# Side-chain swaps in a minibinder against a CdiI immunity protein

The surface covered by the starting binder was a mostly helical face of a CdiI immunity protein domain-containing protein from Enterobacterales. Leucine, isoleucine, methionine and valine side chains lay exposed there, alongside glutamates and other polar residues. The 94-residue minibinder set two helices against this face.

Target sequence: MINFEQHKNIVEDFVEQYYPLAQSLMLDSYIDPEAYYSNYQMLLEAMNKLPEHPECFLEWLLEEDAALYINMMELVVIARTIHNVFEQVTP

Starting binder: KKEKRKKVLKILVNRLLNFFENFIEGIEKNPDPSVKAVRIALKKFDQAIKEFFSFSGEDDLPEASDEVKKVRKQLERLLERAEEEEERERERER

The two are predicted to dock like this:
């Protein structure tokens, strides 16, 4: 049984912690290679620990807090893009 | 309800456009931009757009579709430039 408010709180904490990190990783890939790799691994581990979001929760979140939904979806796209680029291109 | 979903989808598309514009700018700052990275970014752009429209339940959003096409074309032109520059550098090294 999924508690939507509990899930929302998890998403809020995740976005607050990792959204700036994800944007930084996409803009400045060569500032510090060791820090870049460490930050990428933190983001990947965080994405793996994030609970799966069933469609009904995502539909609810869009109506409940559209701004949070937007930031979460953007973060997911950023994380997936970085992951695939990193696998294909070594910094 | 339907109008709210359209507004959210438009915001998401604008965020996606800004994200990929920043990604392109970051690649252009790199003195040796990777053709592979640009090609992957284009694929991820297409995947993200498809995912946003599928989840939102919108099959067709004309205003967003036109803006998406414009940015996609910019990415394609960036890819073409990167491929041409890579080919020129290879020819010079011969």
């Amino acid at each position: 049984m999924i508690n939507f408010e509990q899930h929302k709180n998890i998403v809020e904490d995740f976005v607050e912690q990792y959204y700036p990190l994800a944007q930084s990783l996409m803009l400045d890939s060569y500032i510090d290679p060791e820090a870049y790799y460490s930050n990428y691994q933190m983001l990947l581990e965080a994405m793996n620990k994030l609970p799966e979001h069933p469609e009904c929760f995502l539909e609810w979140l869009l109506e409940e807090d559209a701004a949070l939904y937007i930031n979460m979806m953007e973060l997911v796209v950023i994380a997936r893009t970085i992951h695939n680029v990193f696998e294909q291109v070594t910094p | 309800k339907k109008e709210k979903r359209k507004k959210v989808l438009k915001i998401l598309v604008n965020r996606l456009l800004n994200f990929f514009e920043n990604f392109i700018e970051g690649i252009e700052k790199n003195p040796d931009p990777s053709v592979k990275a640009v090609r992957i970014a284009l694929k991820k752009f297409d995947q993200a757009i498809k995912e946003f429209f599928s989840f939102s339940g919108e099959d067709d959003l004309p205003e967003a579709s036109d803006e998406v096409k414009k940015v996609r074309k910019q990415l394609e032109r960036l890819l073409e430039r990167a491929e041409e520059e890579e080919e020129r550098e290879r020819e010079r090294e011969r």

All structures here were modeled, and the effects on binding are computed estimates that no experiment has checked. Each mutant was built from, and compared with, the best design up to that point, called the parent. Residues belong to the binder unless labeled as the target's.

## A48R

Swapping A48 in helix 2 for arginine gave a predicted loss of affinity. The alanine had rested against target V77, and the mutant could not be placed reliably on the target. A long, charged side chain probably fitted poorly where a methyl group had sufficed.

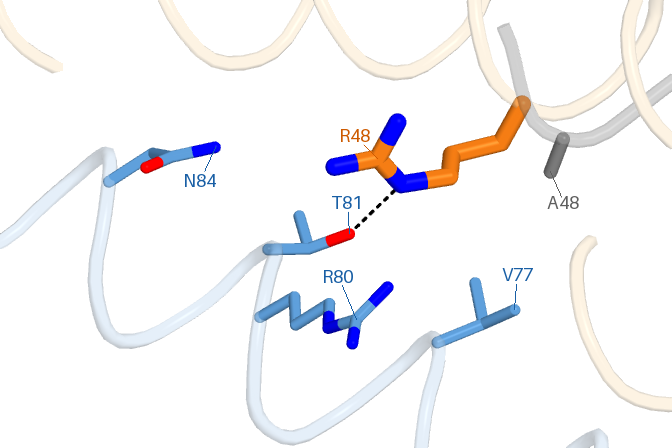
A48R near target V77, R80, T81 and N84, with the old side chain gray, the new one orange and target residues blue. Here and below, any dashes link polar atoms that lie close in one sampled model; a bond that most other predictions lack is treated as absent in the text.

## A37S

A37S, also in helix 2, brought a large predicted gain and became the parent. The alanine had only grazed target V85 and V89, whereas the serine met S29 in a target loop, where a small polar group plausibly suited.

The whole binder shifted too. K4 gained a hydrogen bond to the backbone of target L62, L12 traded target I70 for E74, F19 traded target T81 for Q23, and I40 left target N84. The benefit may have come from this reseating as much as from the hydroxyl.

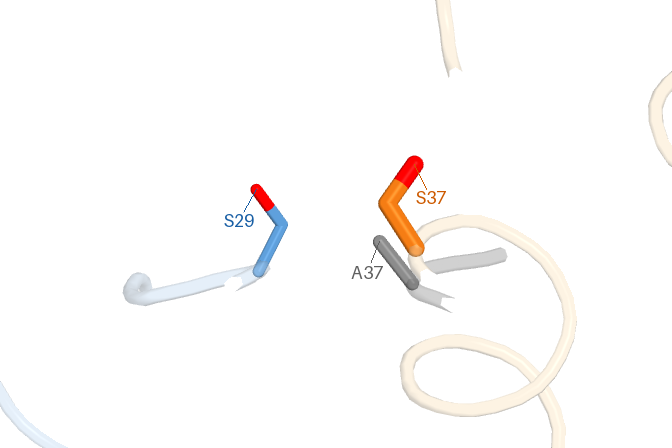
A37S beside target S29, with the old binder laid onto the new pose.

## K1I and L16E

Together, K1I and L16E were expected to reduce affinity sharply. K1, at the N-terminus, had brushed target E63, and isoleucine found no lasting partner. In helix 1, L16 had covered target V77; glutamate instead put a negative charge near target E74. That repulsion seemed the likelier cause, although neither swap was tried alone. A new salt bridge from R5 to target E55 did not compensate.

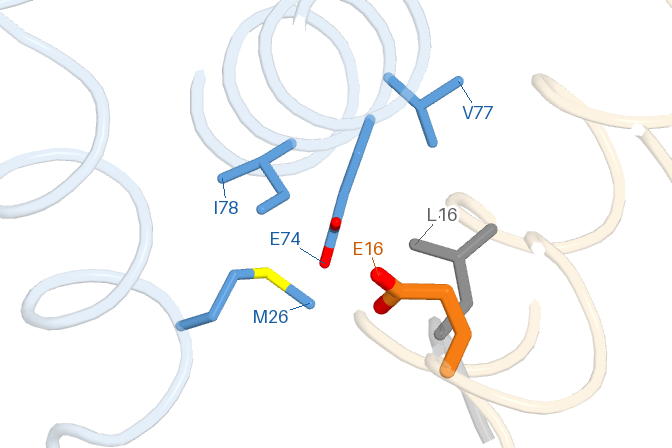
L16E among target M26, E74, V77 and I78.

## V8A and I40F

A predicted gain followed V8A with I40F, and both were carried forward. In helix 1, the smaller A8 lost target L62 but kept Y69 and I70. In helix 2, I40 had scarcely reached target S29, while phenylalanine lay against target Y30, Y36 and V85. Filling this aromatic, hydrophobic patch is an appealing explanation, though the two swaps share the credit.

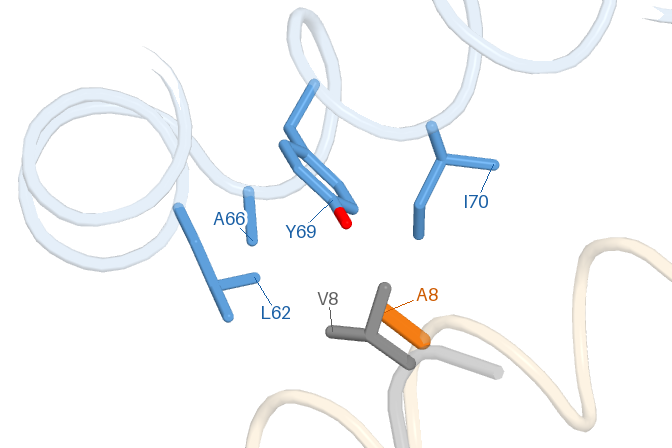
V8A facing target L62, A66, Y69 and I70.

## Q47K, A48E and E51Q

This helix 2 mutant suffered a large predicted loss. In the parent, all three positions touched target T81, while Q47 hydrogen-bonded to target Q88 and E51 to target N84. No dependable pose emerged for the mutant. Crowding at position 48 may have recurred, but the three effects could not be separated.

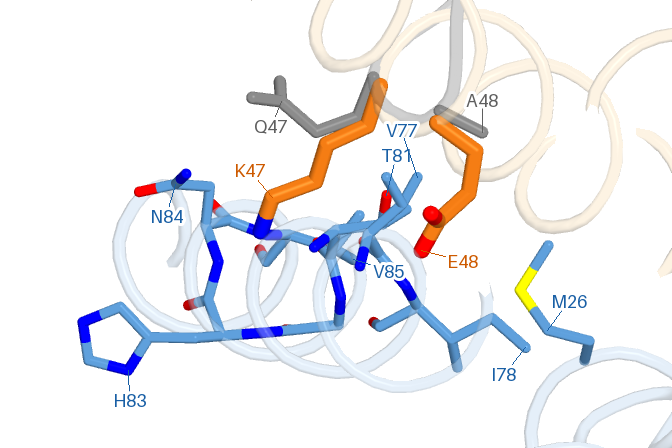
Q47K and A48E on the parent's pose, near target T81, N84 and V85.

## K4Y and L12Y

Introducing both K4Y and L12Y in helix 1 was expected to reduce affinity greatly. K4 had formed a salt bridge with target E63, and L12 had nestled against target M73 and E74. Tyrosine could not supply the first position's charge and may have been too bulky for the second. The mutant's placement remained uncertain.

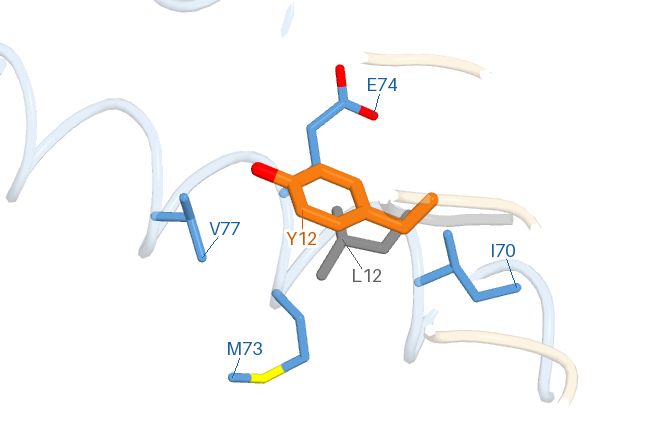
L12Y on the parent's pose, beside target I70, M73, E74 and V77.

## L12H and A48N

L12H with A48N produced a large predicted loss. The binder moved, leaving histidine on target M73 but off E74. Asparagine only skimmed target V77 and T81, where alanine had sat against T81, and K44 lost target I82. Both swaps put polar groups where nonpolar ones had fitted, which probably loosened the packing.

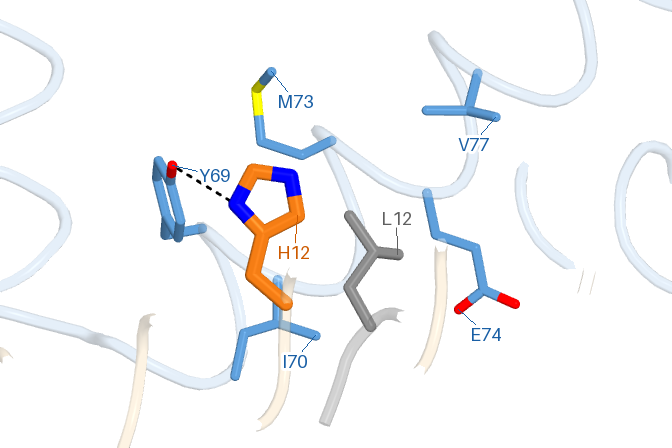
L12H near target Y69, I70, M73, E74 and V77.

## L12E and F55Y

The predicted loss from L12E plus F55Y was large, and the model found no convincing complex. L12 and helix 2's F55 had both leaned on target M73. Glutamate would replace a greasy contact with a charge beside the like-charged target E74, while tyrosine added only a hydroxyl.

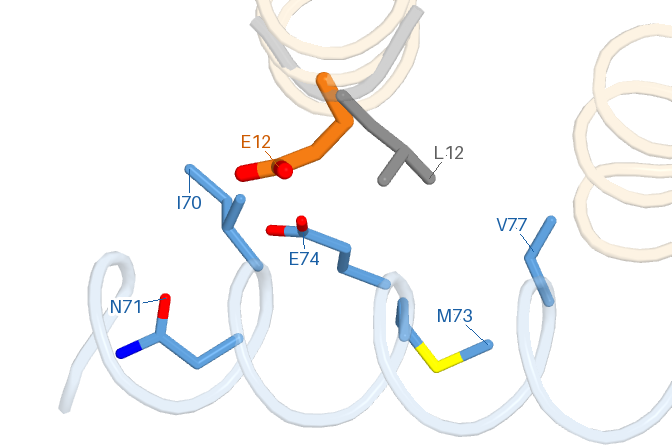
L12E on the parent's pose, next to target I70, M73, E74 and V77.

## F19S

Predicted affinity was essentially unchanged by F19S, so the parent stayed. The helix 1 phenylalanine had spread across target Q23, M26, L27 and I78, whereas serine just reached L27. The contacts did not explain why losing so much packing cost so little.

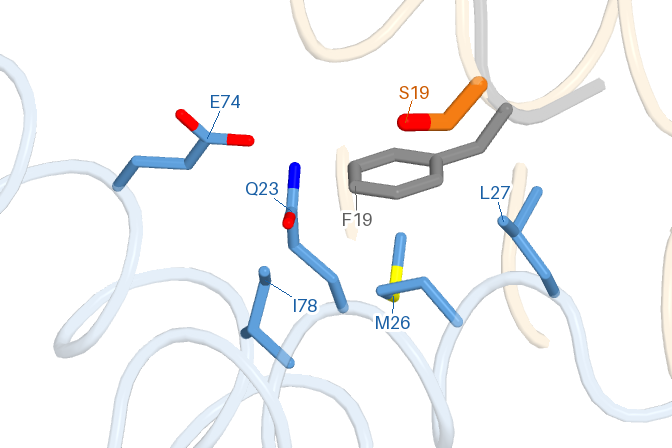
F19S opposite target Q23, M26, L27, E74 and I78.

## F20K and K43V

Combining F20K and K43V was expected to reduce affinity. F20 in helix 1 had covered target M26, a contact lysine did not maintain. In helix 2, valine settled on target V85, which K43 had only approached. F19 also lost target Q23. Giving up the ring against methionine may have outweighed the new valine contact.

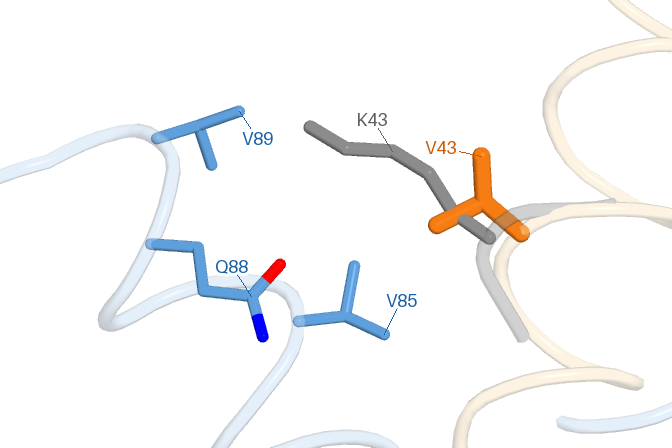
K43V near target V85, Q88 and V89.

## R5W and F19K

R5W and F19K together left predicted affinity about level and were not kept. Tryptophan touched target L62, as arginine had in helix 1. K19 retained target M26 and L27, lost I78, and added a hydrogen bond to target Q23 and a salt bridge to target E74. Position 19 thus had polar partners within reach, though using them brought no net benefit here.

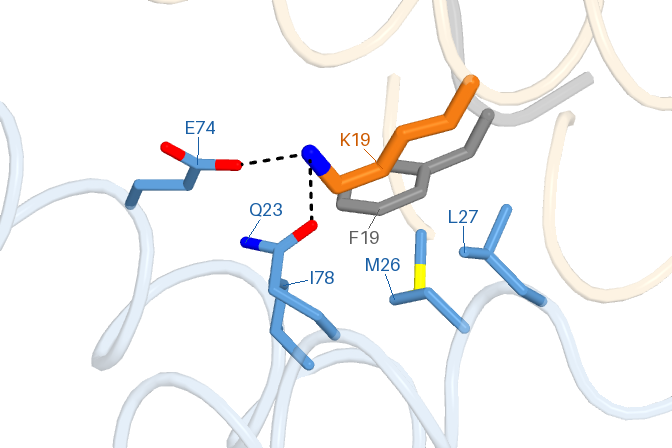
F19K among target Q23, M26, L27, E74 and I78.

## R15V and F20K

A large predicted loss came from pairing R15V with F20K, and no reliable pose was found. From helix 1, R15 had hydrogen-bonded to target N71 and formed a salt bridge with target E74; valine could do neither. F20K again removed the ring that had covered target M26, so the blame could be shared.

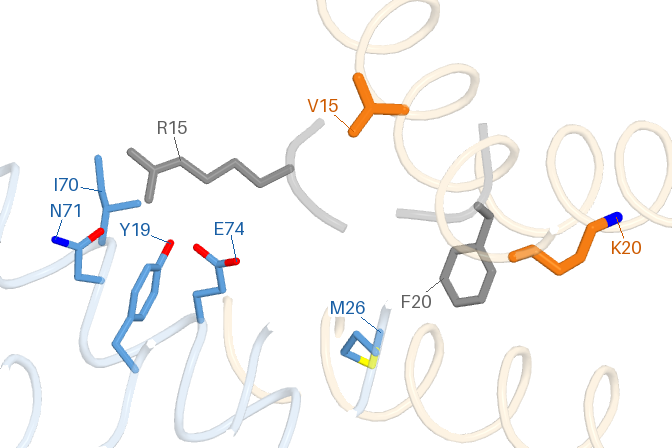
R15V and F20K on the parent's pose, with target M26, N71 and E74.

## R15Y

On its own, R15Y was expected to reduce affinity severely. This mutant also lacked a trustworthy pose. Tyrosine is large and can hydrogen-bond, but it offers no positive charge to target E74. The single swap showed that R15 mattered in the model, probably through its charge and its reach to target N71.

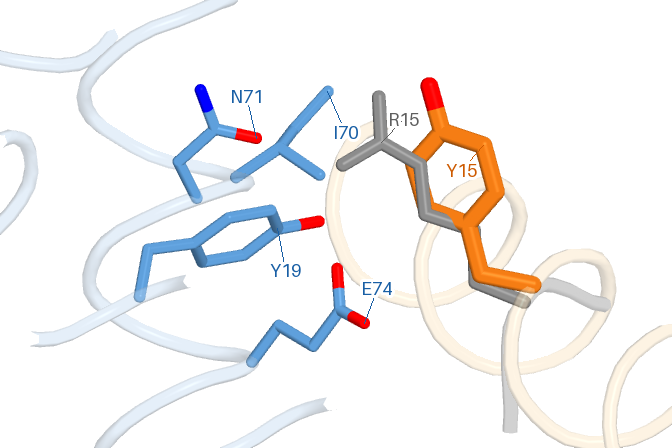
R15Y on the parent's pose, near target Y19, I70, N71 and E74.

## F55Y

F55Y alone made no appreciable difference to predicted affinity, and F55 was retained. Tyrosine kept target M73 and also touched V76 and V77. Because this swap was tolerated in the same parent, the earlier loss from L12E plus F55Y pointed to L12E.

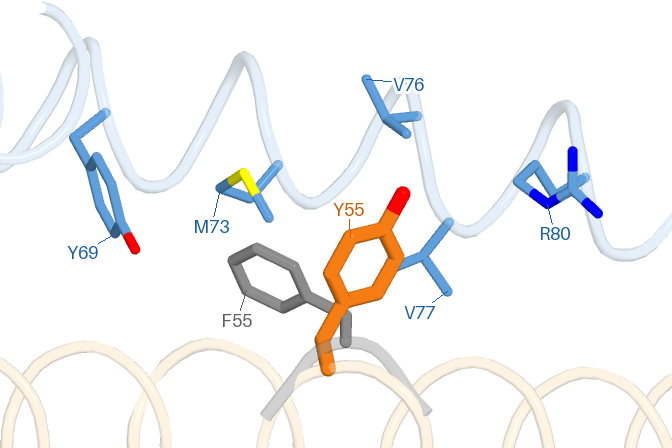
F55Y beside target M73, V76 and V77.

## I11T and F19Y

I11T with F19Y was expected to enhance affinity, and this mutant became the parent. In helix 1, threonine preserved isoleucine's contact with target I70. The binder's new Y19 kept the ring's packing against target Q23, M26, L27 and I78 while hydrogen-bonding to target Q23 and E74. Serving both the nonpolar patch and its polar rim may have helped, although I11T could also have contributed.

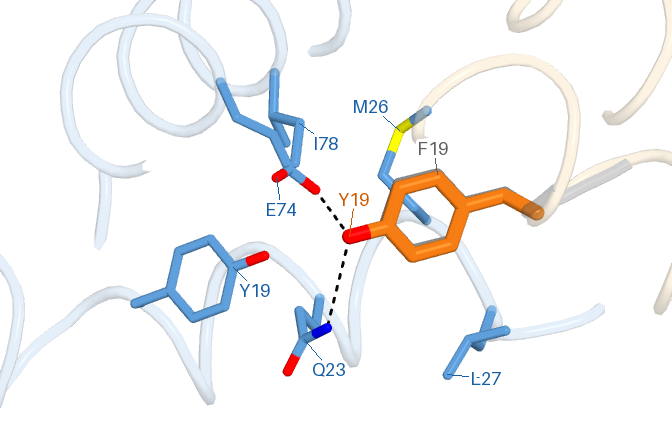
F19Y against target Q23, M26, L27, E74 and I78.

## R5V, A48R and F52E

These three swaps gave a large predicted loss, with no well-defined complex. R5 had touched target L62, A48 had met target T81, and F52 in helix 2 had lightly contacted target V77. A48R had already been unfavorable alone in the starting design, and a glutamate near the hydrophobic target V77 may have added to the problem.

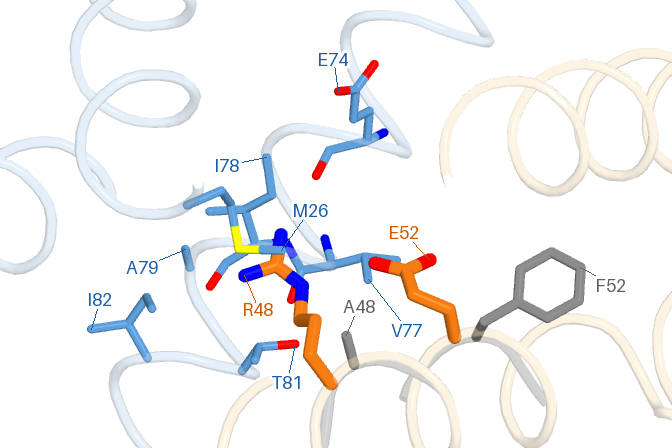
A48R and F52E on the parent's pose, near target V77, I78 and T81.

## K1S, N22Q and F23N

The combination of K1S, N22Q and F23N yielded a predicted gain and was adopted as the parent. Where K1 had brushed target E63, the backbone of S1 hydrogen-bonded to it. In helix 1, N22 had lacked a consistent partner, but the longer glutamine reached target L27. F23 had only grazed target S29, whereas asparagine hydrogen-bonded to the backbone of target M26. Each swap firmed up a peripheral contact, so none could be singled out.

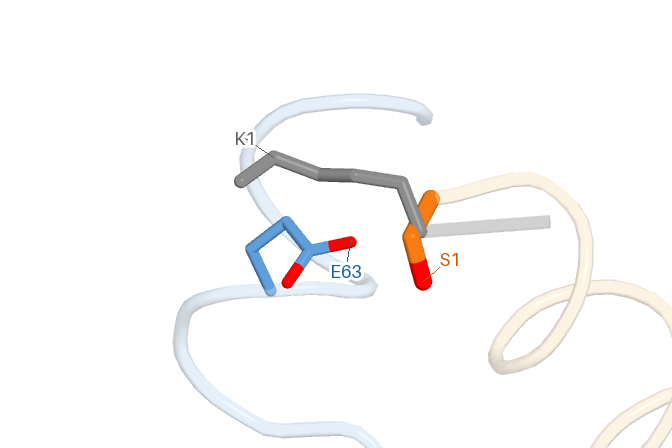
K1S next to target E63.

## K44L and E51D

K44L with E51D was expected to reduce affinity. From helix 2, K44 had hydrogen-bonded to target Y36 and to the backbone of target L25, M26 and D28. Leucine packed against target M26 and I82 but could not replace those bonds, the likeliest cost. The shorter D51 kept target R80 and N84 and hydrogen-bonded to target T81. Elsewhere, S37 lost its hydrogen bond to the backbone of target S29, and L16 left target V77.

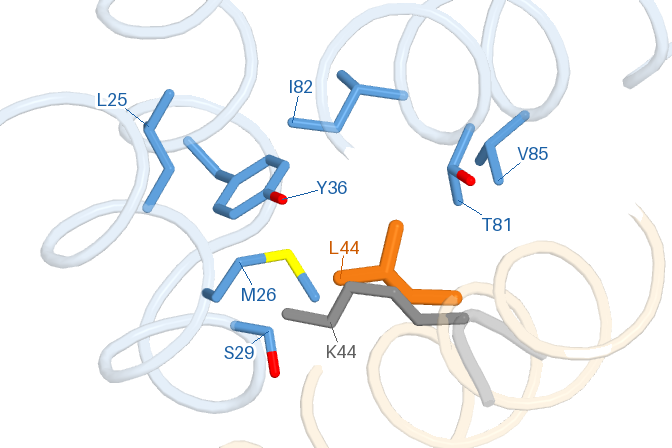
K44L near target L25, M26, S29, Y36 and I82.

## K43R and E51G

Neither a gain nor a loss was predicted for K43R with E51G, so the parent stood. Arginine touched target V85 more lightly than lysine had, and glycine gave up E51's contacts with target R80, T81 and N84. E51 therefore looked dispensable, which strengthened the suspicion that K44L had caused the preceding loss.

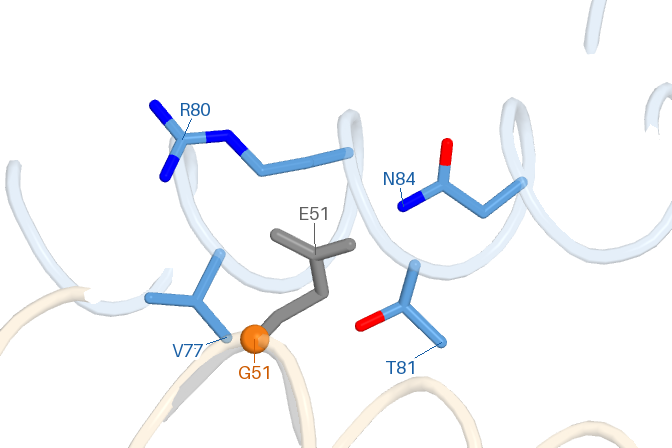
E51G opposite target V77, R80, T81 and N84.

## The resulting design

The best design carried K1S, V8A, I11T, F19Y, N22Q, F23N, A37S and I40F. Its interface was modeled with confidence, and it showed a large predicted gain over the start.

Final binder: SKEKRKKALKTLVNRLLNYFEQNIEGIEKNPDPSVKSVRFALKKFDQAIKEFFSFSGEDDLPEASDEVKKVRKQLERLLERAEEEEERERERER

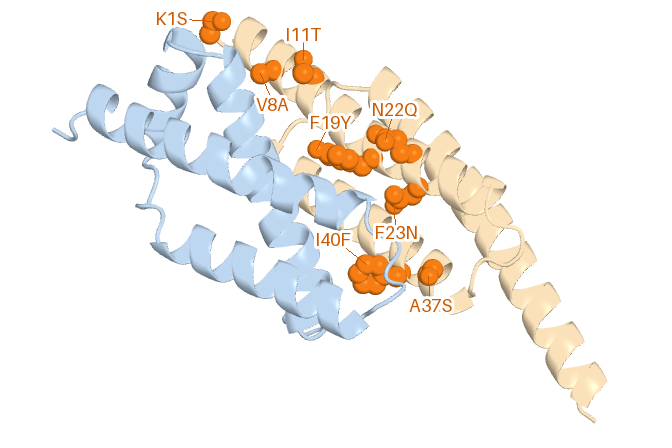
The final complex, with the target pale blue, the binder pale orange and side chains that differ from the start as orange spheres.

## What this target wants from a binder

Along helix 1, the predictions favor arginine at 15 for target N71 and E74, with leucines at 12 and 16 covering target M73 and V77. They also support tyrosine at 19, bridging the target's M26, L27 and I78 patch and its polar rim, and phenylalanine at 20 on target M26, although the evidence for both came from combined swaps.

Along helix 2, they favor serine at 37 beside target S29, an aromatic ring at 40 against target Y30 and Y36, lysine at 44 to bond with the target's backbone, and a small alanine at 48 against target T81. Of these, only 37 and 48 were changed in isolation. Positions 51 and 55 appeared more forgiving, and 19 tolerated even serine.

The predictions disfavor acidic side chains near target E74, replacing R15 with a neutral residue, bulky or polar groups at 12 and 48, and trading K44's hydrogen bonds for hydrophobic packing.